# Reshaping an antibody Fv against a HigA antitoxin

The surface covered by this antibody is a mixed one: an extended loop near the target's N-terminus, an acidic helix just after it, an arginine-rich loop, and a partly hydrophobic patch further along the chain. The target is a bacterial HigA family addiction module antidote protein. All structures and outcomes here come from computational prediction, with nothing measured at the bench.

Target sequence: MLPKHREPSHPGEILQDILEGAEITQQEAADRMGMPFQRVNSIVRRRRGVTADTALLLSALTKTTPEFWLNVQSTWDLWHALRARGGKVPRIRAIA

Starting Fv: VH: EVQLEESGPELVKPGASVKISCKASGYDIAFFLHNWLRQKPGQGLEWIGWVFLEHGHPNEKFKDKATLTADTSSSIVYMHLSSLTSDDNAVYFCTRSEWGTYFDYWGEGTLLTVSS VL: DILMTQTPLSLPVSLGDQASISCRSSQSLVYNDDDDLLEWYLQKPGQSPTLLIYKAHIRDSGVPDRFSGSGSGTDFTLKISRVEAEDLGVYYCFQLLRRPYTFGAGTKLEVK

Structure prediction before any mutation:
Amino acid sequence: MLPKHREPSHPGEILQDILEGAEITQQEAADRMGMPFQRVNSIVRRRRGVTADTALLLSALTKTTPEFWLNVQSTWDLWHALRARGGKVPRIRAIA
Amino acid sequence: EVQLEESGPELVKPGASVKISCKASGYDIAFFLHNWLRQKPGQGLEWIGWVFLEHGHPNEKFKDKATLTADTSSSIVYMHLSSLTSDDNAVYFCTRSEWGTYFDYWGEGTLLTVSS
Amino acid sequence: DILMTQTPLSLPVSLGDQASISCRSSQSLVYNDDDDLLEWYLQKPGQSPTLLIYKAHIRDSGVPDRFSGSGSGTDFTLKISRVEAEDLGVYYCFQLLRRPYTFGAGTKLEVK
């Protein structure tokens, strides 16, 4: 469900929190997932989103689910899309 | 609607253990963190830790006192407190949060009384 | 651990007064050069705490605009422009930048 008045978490914020709690560096996370350090860093810094492939890797690394990561990403994207429109749903004549 | 229903008040003897439950409804707990906090009589709030799926992460202060677990199929979050003393007298709250965000829903609190 | 220091611990006011509550953290609460992960909660007597402000300045849904949060880094302030009877209770600041997550000791807002 999309939050009404609260900015949702970016996947990168969640990843940073998990890595900090596990005392694992971004470099070690990148090595374990077989992805470049810069890709992990870009996600943590909210410069890059989580794709389906990245969600699979993150879920394996963190013992979570790909669906969790994709839901976090889609919630972030939808909230920011609505914010860019002044909080208003697009005005389109709906089908019957 | 989102609701967190905590188990009722507990009266226990020193040295015993207790398991406090928090039943969640209106959402899938697999998508949220659940936190436990305590508030001793007349005092402030203290974060005990969080649980996410099968991962419990207690505050280091509570690592030998509290074990945090969840059963996603029944939508219940648990806190097990061991080796109870009167220092553990408090109201215990469960809360929901997203990662890196605020506590958006709270249980009503569970009063724990350890009597000598 | 990040220490959260609130002042004052007790704040007697007359209804209609402005109130100001300070919170200082022992470390910067800035996440990735962007947001301060600092929150304000109100606990009314006999109730669970409720969120007022998150990310230092953003009001939660339904929070009256007489509440405002400000500050950044290590110094934060909650202001209430006109105190009403329903605002009485204990206010807590809270950080969730680094574990263990920590609260200030609370500020009791009460009638003189």
């Amino acid at each position: 469900m999309l939050p009404k008045h609260r900015e949702p978490s970016h996947p990168g914020e969640i990843l940073q929190d998990i890595l900090e709690g596990a005392e694992i560096t971004q470099q070690e996370a990148a090595d374990r997932m077989g992805m470049p350090f810069q890709r992990v860093n870009s996600i943590v810094r909210r410069r890059r989103g989580v794709t389906a492939d990245t969600a699979l890797l993150l879920s394996a690394l963190t013992k979570t689910t790909p669906e969790f990561w994709l839901n976090v990403q889609s919630t972030w994207d939808l909230w920011h899309a609505l914010r860019a429109r002044g909080g208003k749903v697009p005005r389109i004549r709906a089908i019957a | 609607e989102v609701q967190l229903e905590e188990s009722g008040p507990e009266l226990v003897k020193p040295g015993a253990s207790v398991k406090i439950s928090c039943k969640a409804s209106g959402y899938d707990i697999a998508f949220f963190l659940h936190n436990w906090l305590r508030q001793k009589p007349g005092q402030g709030l203290e974060w005990i830790g969080w649980v996410f799926l099968e991962h419990g992460h207690p505050n280091e202060k509570f690592k030998d006192k509290a074990t945090l677990t969840a059963d996603t199929s029944s939508s219940i979050v648990y806190m097990h407190l061991s080796s109870l003393t009167s220092d553990d007298n408090a109201v215990y709250f469960c809360t929901r949060s997203e990662w890196g965000t605020y506590f958006d829903y709270w249980g009503e609190g569970t009063l724990l009384t350890v009597s000598s | 651990d990040i220490l959260m220091t609130q002042t004052p611990l007790s704040l007697p006011v007359s209804l209609g007064d402005q109130a100001s509550i300070s919170c200082r953290s022992s470390q910067s609460l800035v996440y990735n050069d962007d947001d301060d992960l600092l929150e304000w909660y109100l606990q009314k007597p006999g109730q669970s705490p409720t969120l007022l402000i998150y990310k230092a300045h953003i009001r939660d849904s339904g929070v009256p605009d007489r509440f405002s949060g400000s500050g950044s880094g290590t110094d934060f302030t909650l202001k209430i422009s006109r105190v009403e009877a329903e605002d009485l209770g204990v206010y807590y600041c809270f950080q969730l930048l680094r574990r263990p997550y920590t609260f200030g000791a609370g500020t009791k807002l009460e009638v003189k």

Binder residues are labelled HC (heavy chain) or LC (light chain), and unlabelled residues belong to the target. Numbering is sequential along each chain rather than following an antibody scheme. Each step makes one or two replacements in the parent, the best design so far.

At the start, the light chain spans the charged ground around Glu7, Asp17, Glu20 and Arg46, while heavy-chain aromatics lie against Ile14, Ile18, Lys63 and Phe68. Both chains reach Arg6.

## 1. LC Lys55 to Arg and LC Arg99 to Ser

With LC Lys55 to Arg and LC Arg99 to Ser, the design is predicted to come out behind the parent. LC Lys55, in CDR-L2, pairs with Glu7 but sits near the like charge of Arg46. LC Arg99, in CDR-L3, holds Asp17 through a salt bridge, a backbone hydrogen bond and packing. The variant has no reliable pose, so its contacts cannot be read. Serine lacks the reach and charge to bridge to Asp17, though either replacement could be responsible. The parent stays.

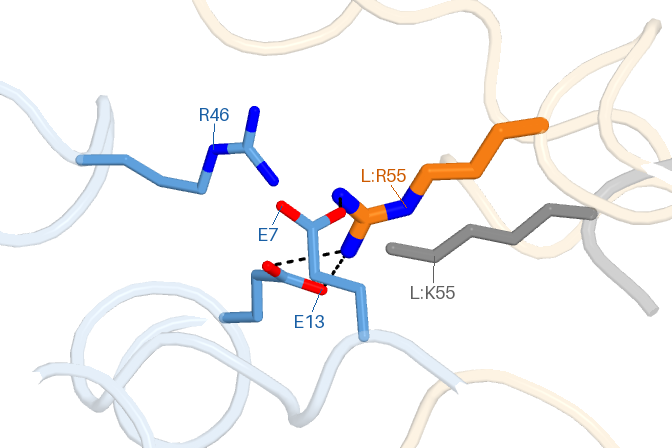
LC Lys55 to Arg beside Glu7, Glu13 and Arg46, with the old side chain gray, the new one orange and target residues blue. In every panel, a dashed line is a polar contact in that particular model; the description keeps to bonds found in a majority of the models.

## 2. LC Asp34 to Val

LC Asp34 to Val loosens the predicted grip on the target. This CDR-L1 aspartate forms a salt bridge with Arg46, which valine cannot do. Again the model finds no convincing placement, but the simplest inference is that the basic loop needs an acidic partner here. The aspartate is kept.

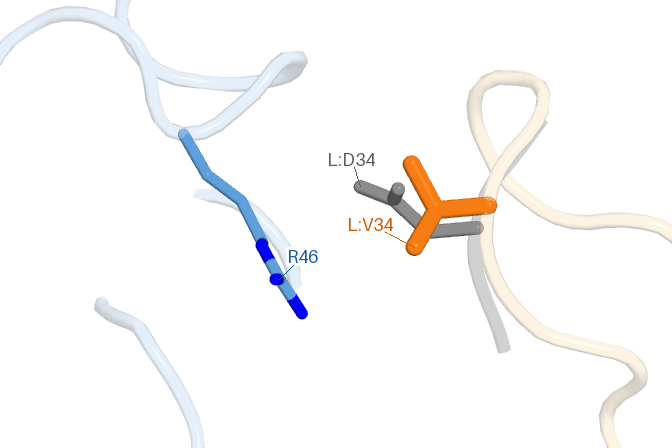
LC Asp34 to Val, shown with Arg46.

## 3. HC His55 to Tyr

With HC His55 to Tyr, the modelled interaction is disfavoured. The histidine, in CDR-H2, packs against Lys63. Tyrosine could in principle do the same, but the variant's pose is too uncertain to explain the loss. We stay with the starting design.

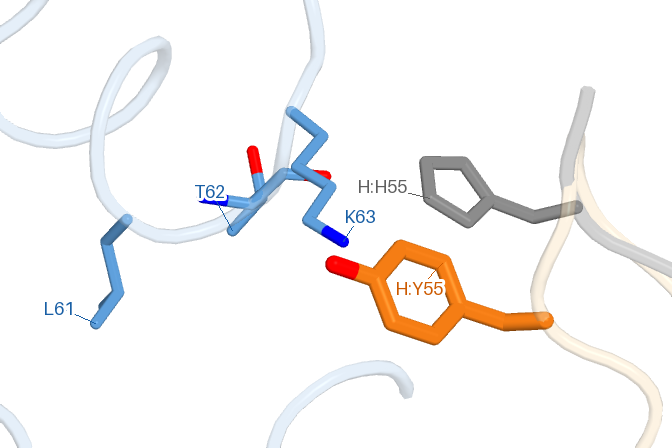
HC His55 to Tyr near Leu61, Thr62 and Lys63.

## 4. LC Asn32 to Tyr

LC Asn32 to Tyr should bind better than the parent, according to the prediction. The CDR-L1 asparagine hydrogen-bonds to the Val44 backbone and rests on Arg45. Tyrosine gives up that bond, but packs on both Val44 and Arg45 and hydrogen-bonds to Gln16 and Gln26. The site appears to suit a broad ring with a polar tip. Elsewhere, HC Trp99 trades Ile14 for Asn71 and Thr75, and LC Leu51 settles against Arg6. This variant becomes the parent.

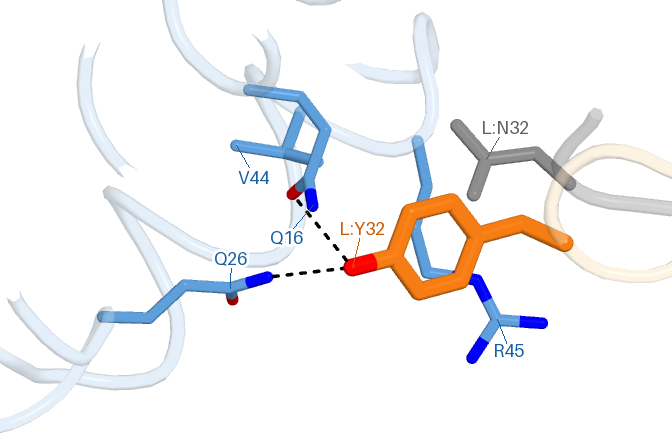
LC Asn32 to Tyr among Gln16, Gln26, Val44 and Arg45.

## 5. LC Asp35 to Glu and LC Arg99 to Lys

Combining LC Asp35 to Glu with LC Arg99 to Lys weakens the computed hold. Both preserve charge, and the glutamate in CDR-L1 keeps the aspartate's salt bridge to Arg46. The lysine, however, loses arginine's salt bridge and backbone hydrogen bond with Asp17, and only grazes Glu20. HC Trp99 also returns from Asn71 and Thr75 to Ile14. The lysine is the likelier cause, since it cannot spread hydrogen bonds as a guanidinium group does, but it is not tested alone. Neither replacement is kept.

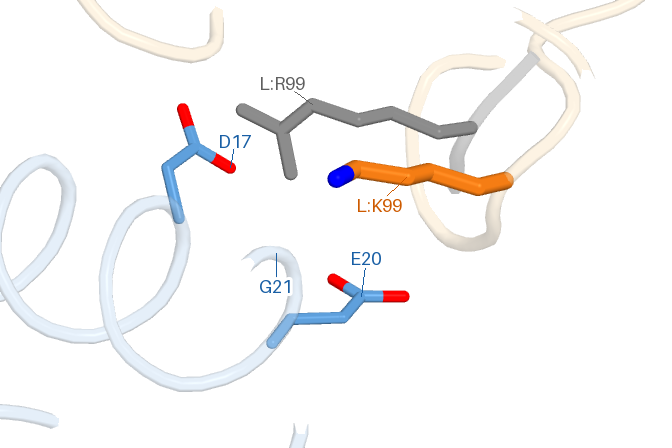
LC Arg99 to Lys beside Asp17, Glu20 and Gly21.

## 6. HC His55 to Tyr and HC Tyr102 to Gly

For HC His55 to Tyr together with HC Tyr102 to Gly, binding is expected to be less favourable. In this parent HC His55 hydrogen-bonds to the Thr62 backbone and packs on Lys63; tyrosine keeps the bond but packs on Thr62 instead. Glycine removes the CDR-H3 ring that lies against Arg6, and LC Leu51 loses Arg6 too. Uncovering that arginine may be costly, although the two replacements cannot be separated. The parent is unchanged.

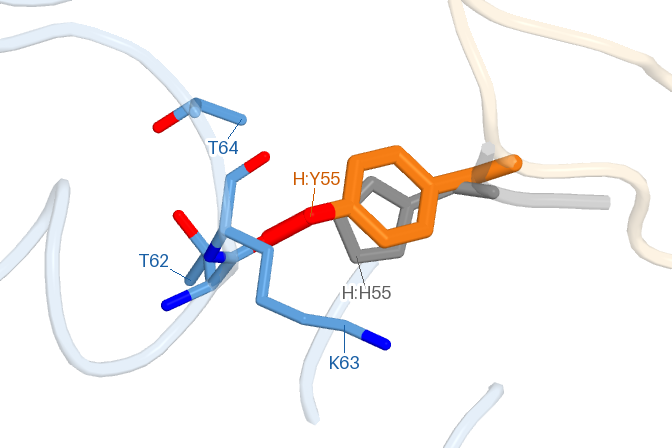
HC His55 to Tyr alongside Thr62, Lys63 and Thr64.

## 7. HC Ser97 to Asp and HC Trp99 to Phe

The variant carrying HC Ser97 to Asp and HC Trp99 to Phe moves ahead of the parent in the prediction. Both sit in CDR-H3, where HC position 97 makes no persistent target contact as either residue. Like the tryptophan, HC Phe99 packs on Asn71 and Thr75 and pairs backbone to backbone with Ser9. It drops a further hydrogen bond to Ser9 and picks up Met1. HC Leu33 now packs on Phe68, and LC Tyr101 on Asp17. The smaller ring may let the Fv seat better, or the aspartate may shape the loop from behind. Both go forward.

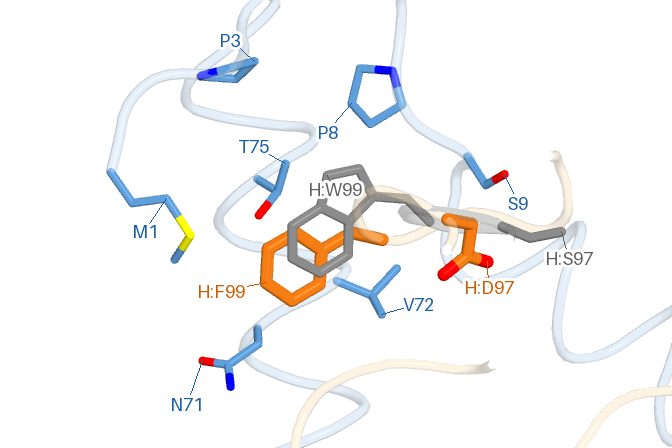
HC Trp99 to Phe and HC Ser97 to Asp, with Met1, Pro3, Pro8, Ser9, Asn71, Val72 and Thr75.

## 8. HC Leu53 to Arg and LC Asp35 to Tyr

HC Leu53 to Arg plus LC Asp35 to Tyr slackens the predicted grip. In CDR-H2, the leucine only brushes Thr65, and arginine does no more than brush Thr64, Thr65 and Phe68. The tyrosine exchanges the Arg46 salt bridge for a hydrogen bond to Glu13. The Fv shifts, bringing HC Phe99 onto Ile14 and Phe68, but taking HC Leu33 off Phe68 and HC Trp50 off Asp17 and Ile18. The new contacts seem not to repay the old, and both replacements are dropped.

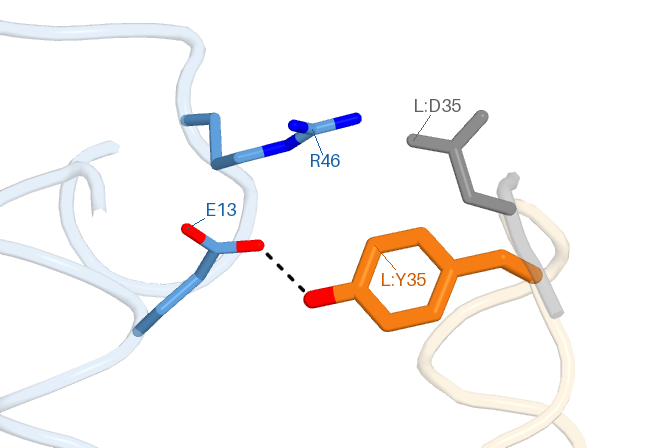
LC Asp35 to Tyr, shown with Glu13 and Arg46.

## 9. HC Phe31 to Asp and LC Arg99 to Lys

With HC Phe31 to Asp and LC Arg99 to Lys, the modelled interaction is strongly disfavoured. HC Phe31, in CDR-H1, lightly touches Glu67, Phe68 and Asn71, while the aspartate only skims Phe68. Here the lysine keeps arginine's polar contacts with Asp17 and Glu20, packing on Glu20 in place of Gly21. The pose moves, and HC Leu33 and HC Trp50 again lose their partners. An acid may be unwelcome near Glu67 and the Phe68 ring, but the local contacts hardly explain so large a loss. The parent stands.

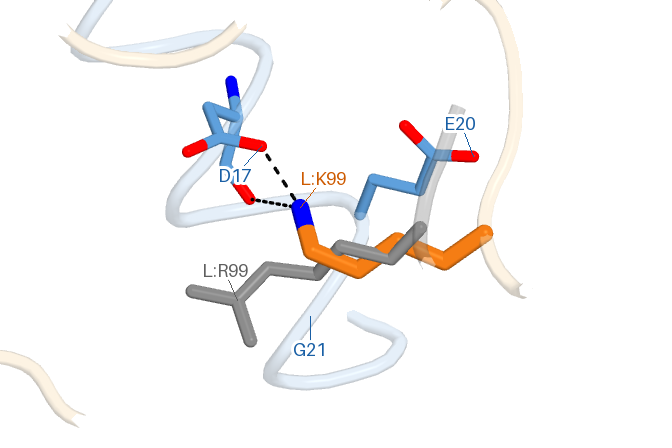
LC Arg99 to Lys, with Asp17, Glu20 and Gly21 drawn.

## 10. HC His55 to Tyr and LC Leu37 to Arg

Made together, HC His55 to Tyr and LC Leu37 to Arg are predicted to outdo the parent. The tyrosine packs on Lys63 as histidine does. LC Leu37, in CDR-L1, has no lasting contact, whereas arginine reaches Glu13 and forms a salt bridge, despite coming close to Arg46. LC Asp33 also gains a salt bridge with Arg47, while contacts with Met1 and His5 lapse. The new charge pairing is the more plausible source of the gain, since HC Tyr55 alone was unhelpful in step 3, though that was a different parent. Both enter the new parent.

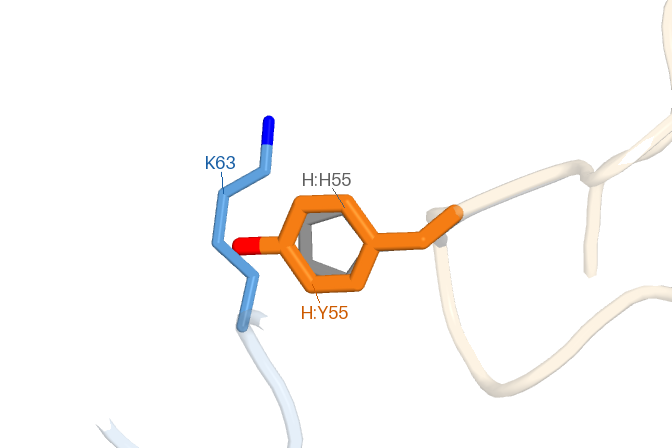
HC His55 to Tyr, shown with Lys63.

## 11. LC Asp34 to Val and LC Arg99 to Lys

The predicted hold loosens sharply with LC Asp34 to Val and LC Arg99 to Lys. Valine still packs on Arg46 but forfeits the salt bridge, consistent with step 2. Lysine bridges to both Asp17 and Glu20, yet loses arginine's backbone hydrogen bonds and its packing on Gly21. The Fv slides, and the HC Leu33 and HC Trp50 contacts go, even as HC Glu54 finds Lys63. Extra salt bridges apparently do not rescue the altered seating. Neither replacement survives.

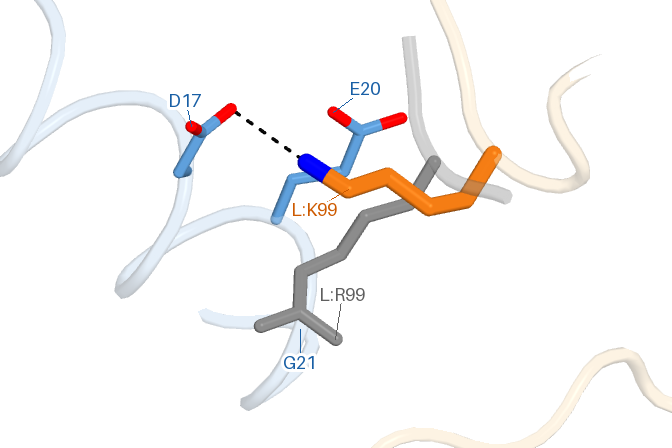
LC Arg99 to Lys next to Asp17, Glu20 and Gly21.

## 12. HC Glu98 to Asp

HC Glu98 to Asp makes the computed interaction far less favourable. This CDR-H3 glutamate makes only glancing contact with Lys4 and His5. The aspartate gains a hydrogen bond to Ser9 through its backbone, but neighbouring HC Phe99 loses its backbone pairing with that same serine. HC Leu33 leaves Phe68, and HC Trp50 releases Asp17. Removing one methylene seems to change how the loop lies, so a residue with little contact can still matter. The glutamate stays.

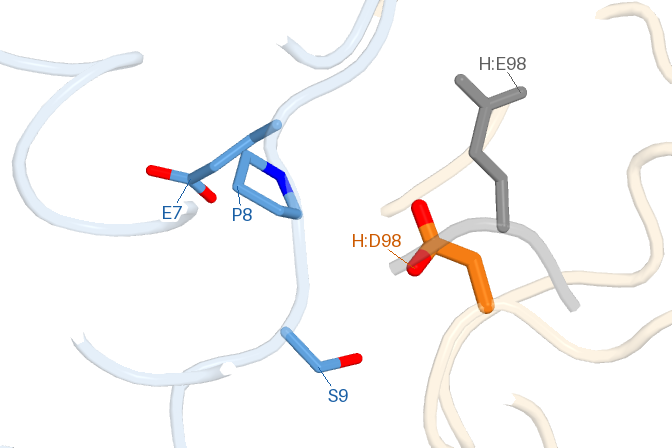
HC Glu98 to Asp near Glu7, Pro8 and Ser9, with the old binder superposed on the new pose.

## 13. LC Asp35 to Tyr and LC Arg99 to Lys

With LC Asp35 to Tyr and LC Arg99 to Lys, the design is expected to fall far behind the parent. Tyrosine hydrogen-bonds to Glu13 and packs on Glu13 and Arg46, but the Arg46 salt bridge is gone. Lysine abandons Asp17 and Gly21, holding only Glu20. In the shifted pose HC Trp50 also loses Asp17, HC Leu33 loses Phe68, and HC Tyr55 moves from Lys63 to Ile18. Giving up charge pairs on both the basic loop and the acidic helix probably accounts for much of this. The parent is retained.

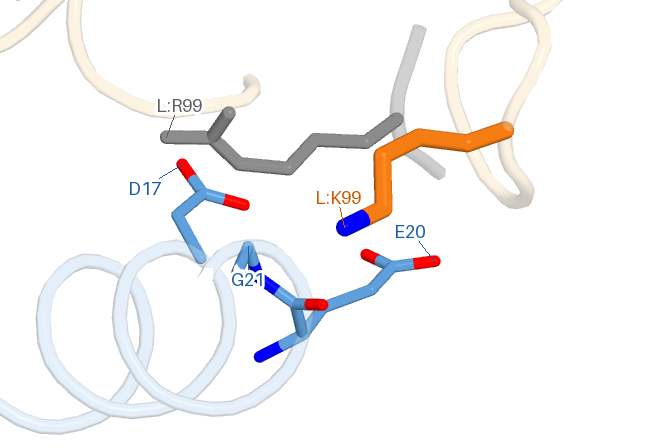
LC Arg99 to Lys in the vicinity of Asp17, Glu20 and Gly21.

## 14. HC Gly56 to Lys and HC Gly100 to Ser

HC Gly56 to Lys with HC Gly100 to Ser eases the modelled grip on the target. HC Gly56, in CDR-H2, has no regular contact, and lysine merely grazes Gly21. HC Gly100, in CDR-H3, lies lightly against Ser9 and Ile14, whereas serine hydrogen-bonds to Asp17. The Fv moves, with HC Trp50 leaving Asp17 and Ile18 for Gly21, and HC Leu33 leaving Phe68 for Asp17. Either glycine may allow a close approach or a backbone turn that a side chain disturbs. Both glycines remain.

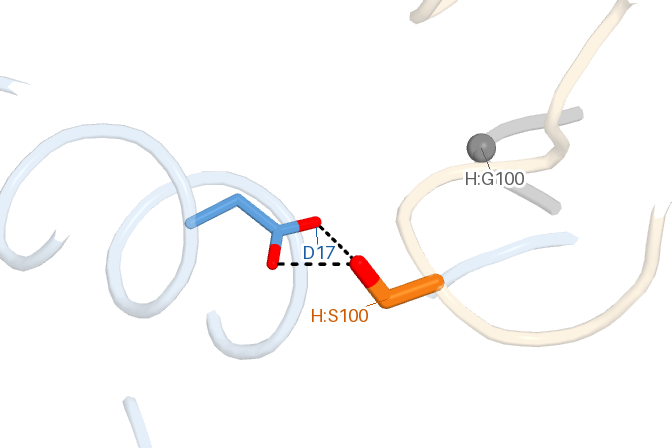
HC Gly100 to Ser beside Asp17, with the old binder superposed on the new pose.

## 15. HC Tyr55 to Asp

With HC Tyr55 to Asp, predicted binding is heavily disfavoured. One might expect an acid to pair with Lys63, but the aspartate makes no stable target contact and the ring's packing is lost. So are the HC Leu33 contact with Phe68, the HC Trp50 bond to Asp17 and the LC Arg99 packing on Glu20. This position seems to need a ring that can lie along the lysine. The tyrosine is kept.

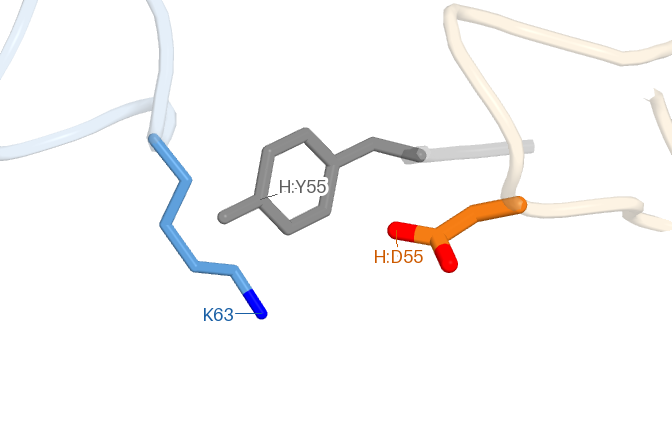
HC Tyr55 to Asp, shown with Lys63.

## The resulting Fv

The best design is the one from step 10, carrying HC Tyr55, HC Asp97, HC Phe99, LC Tyr32 and LC Arg37. It is predicted to bind far better than the starting Fv, with moderate confidence in the modelled interface.

Final Fv: VH: EVQLEESGPELVKPGASVKISCKASGYDIAFFLHNWLRQKPGQGLEWIGWVFLEYGHPNEKFKDKATLTADTSSSIVYMHLSSLTSDDNAVYFCTRDEFGTYFDYWGEGTLLTVSS VL: DILMTQTPLSLPVSLGDQASISCRSSQSLVYYDDDDRLEWYLQKPGQSPTLLIYKAHIRDSGVPDRFSGSGSGTDFTLKISRVEAEDLGVYYCFQLLRRPYTFGAGTKLEVK

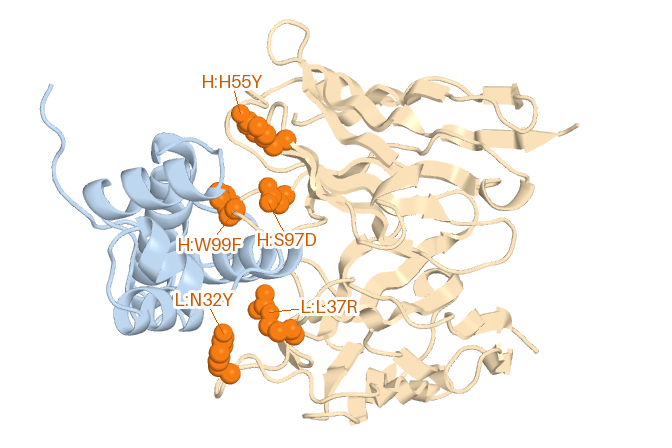
The whole final complex, with the target pale blue, the binder pale orange and side chains that differ from the start as orange spheres.

## What this target wants

The predictions favour a light chain that matches the target's charges patch by patch. Acids at LC 33, 34 and 35 face Arg45, Arg46 and Arg47, while arginines at LC 37, 98 and 99 meet Glu13, Glu20 and Asp17. LC Tyr32 packs on Val44 and Arg45 while reaching Gln16 and Gln26, and it is the only gain traced to a single replacement.

From the heavy chain, the models favour mainly rings and hydrophobic packing: HC Leu33 and HC Phe52 on Phe68, HC Trp50 on Ile18 and bonded to Asp17, and a ring at HC 55 against Lys63. HC Phe99 sits among Pro3, Pro8 and Thr75, its backbone paired with Ser9.

The predictions argue against removing the acids facing Arg46, shortening HC Glu98 or putting aspartate at HC 55. They also caution against replacing LC Arg99, even with lysine, or the glycines at HC 56 and 100, although these are only changed in pairs. Above all, they disfavour new contacts that come at the price of moving HC Leu33 off Phe68 and HC Trp50 off Asp17.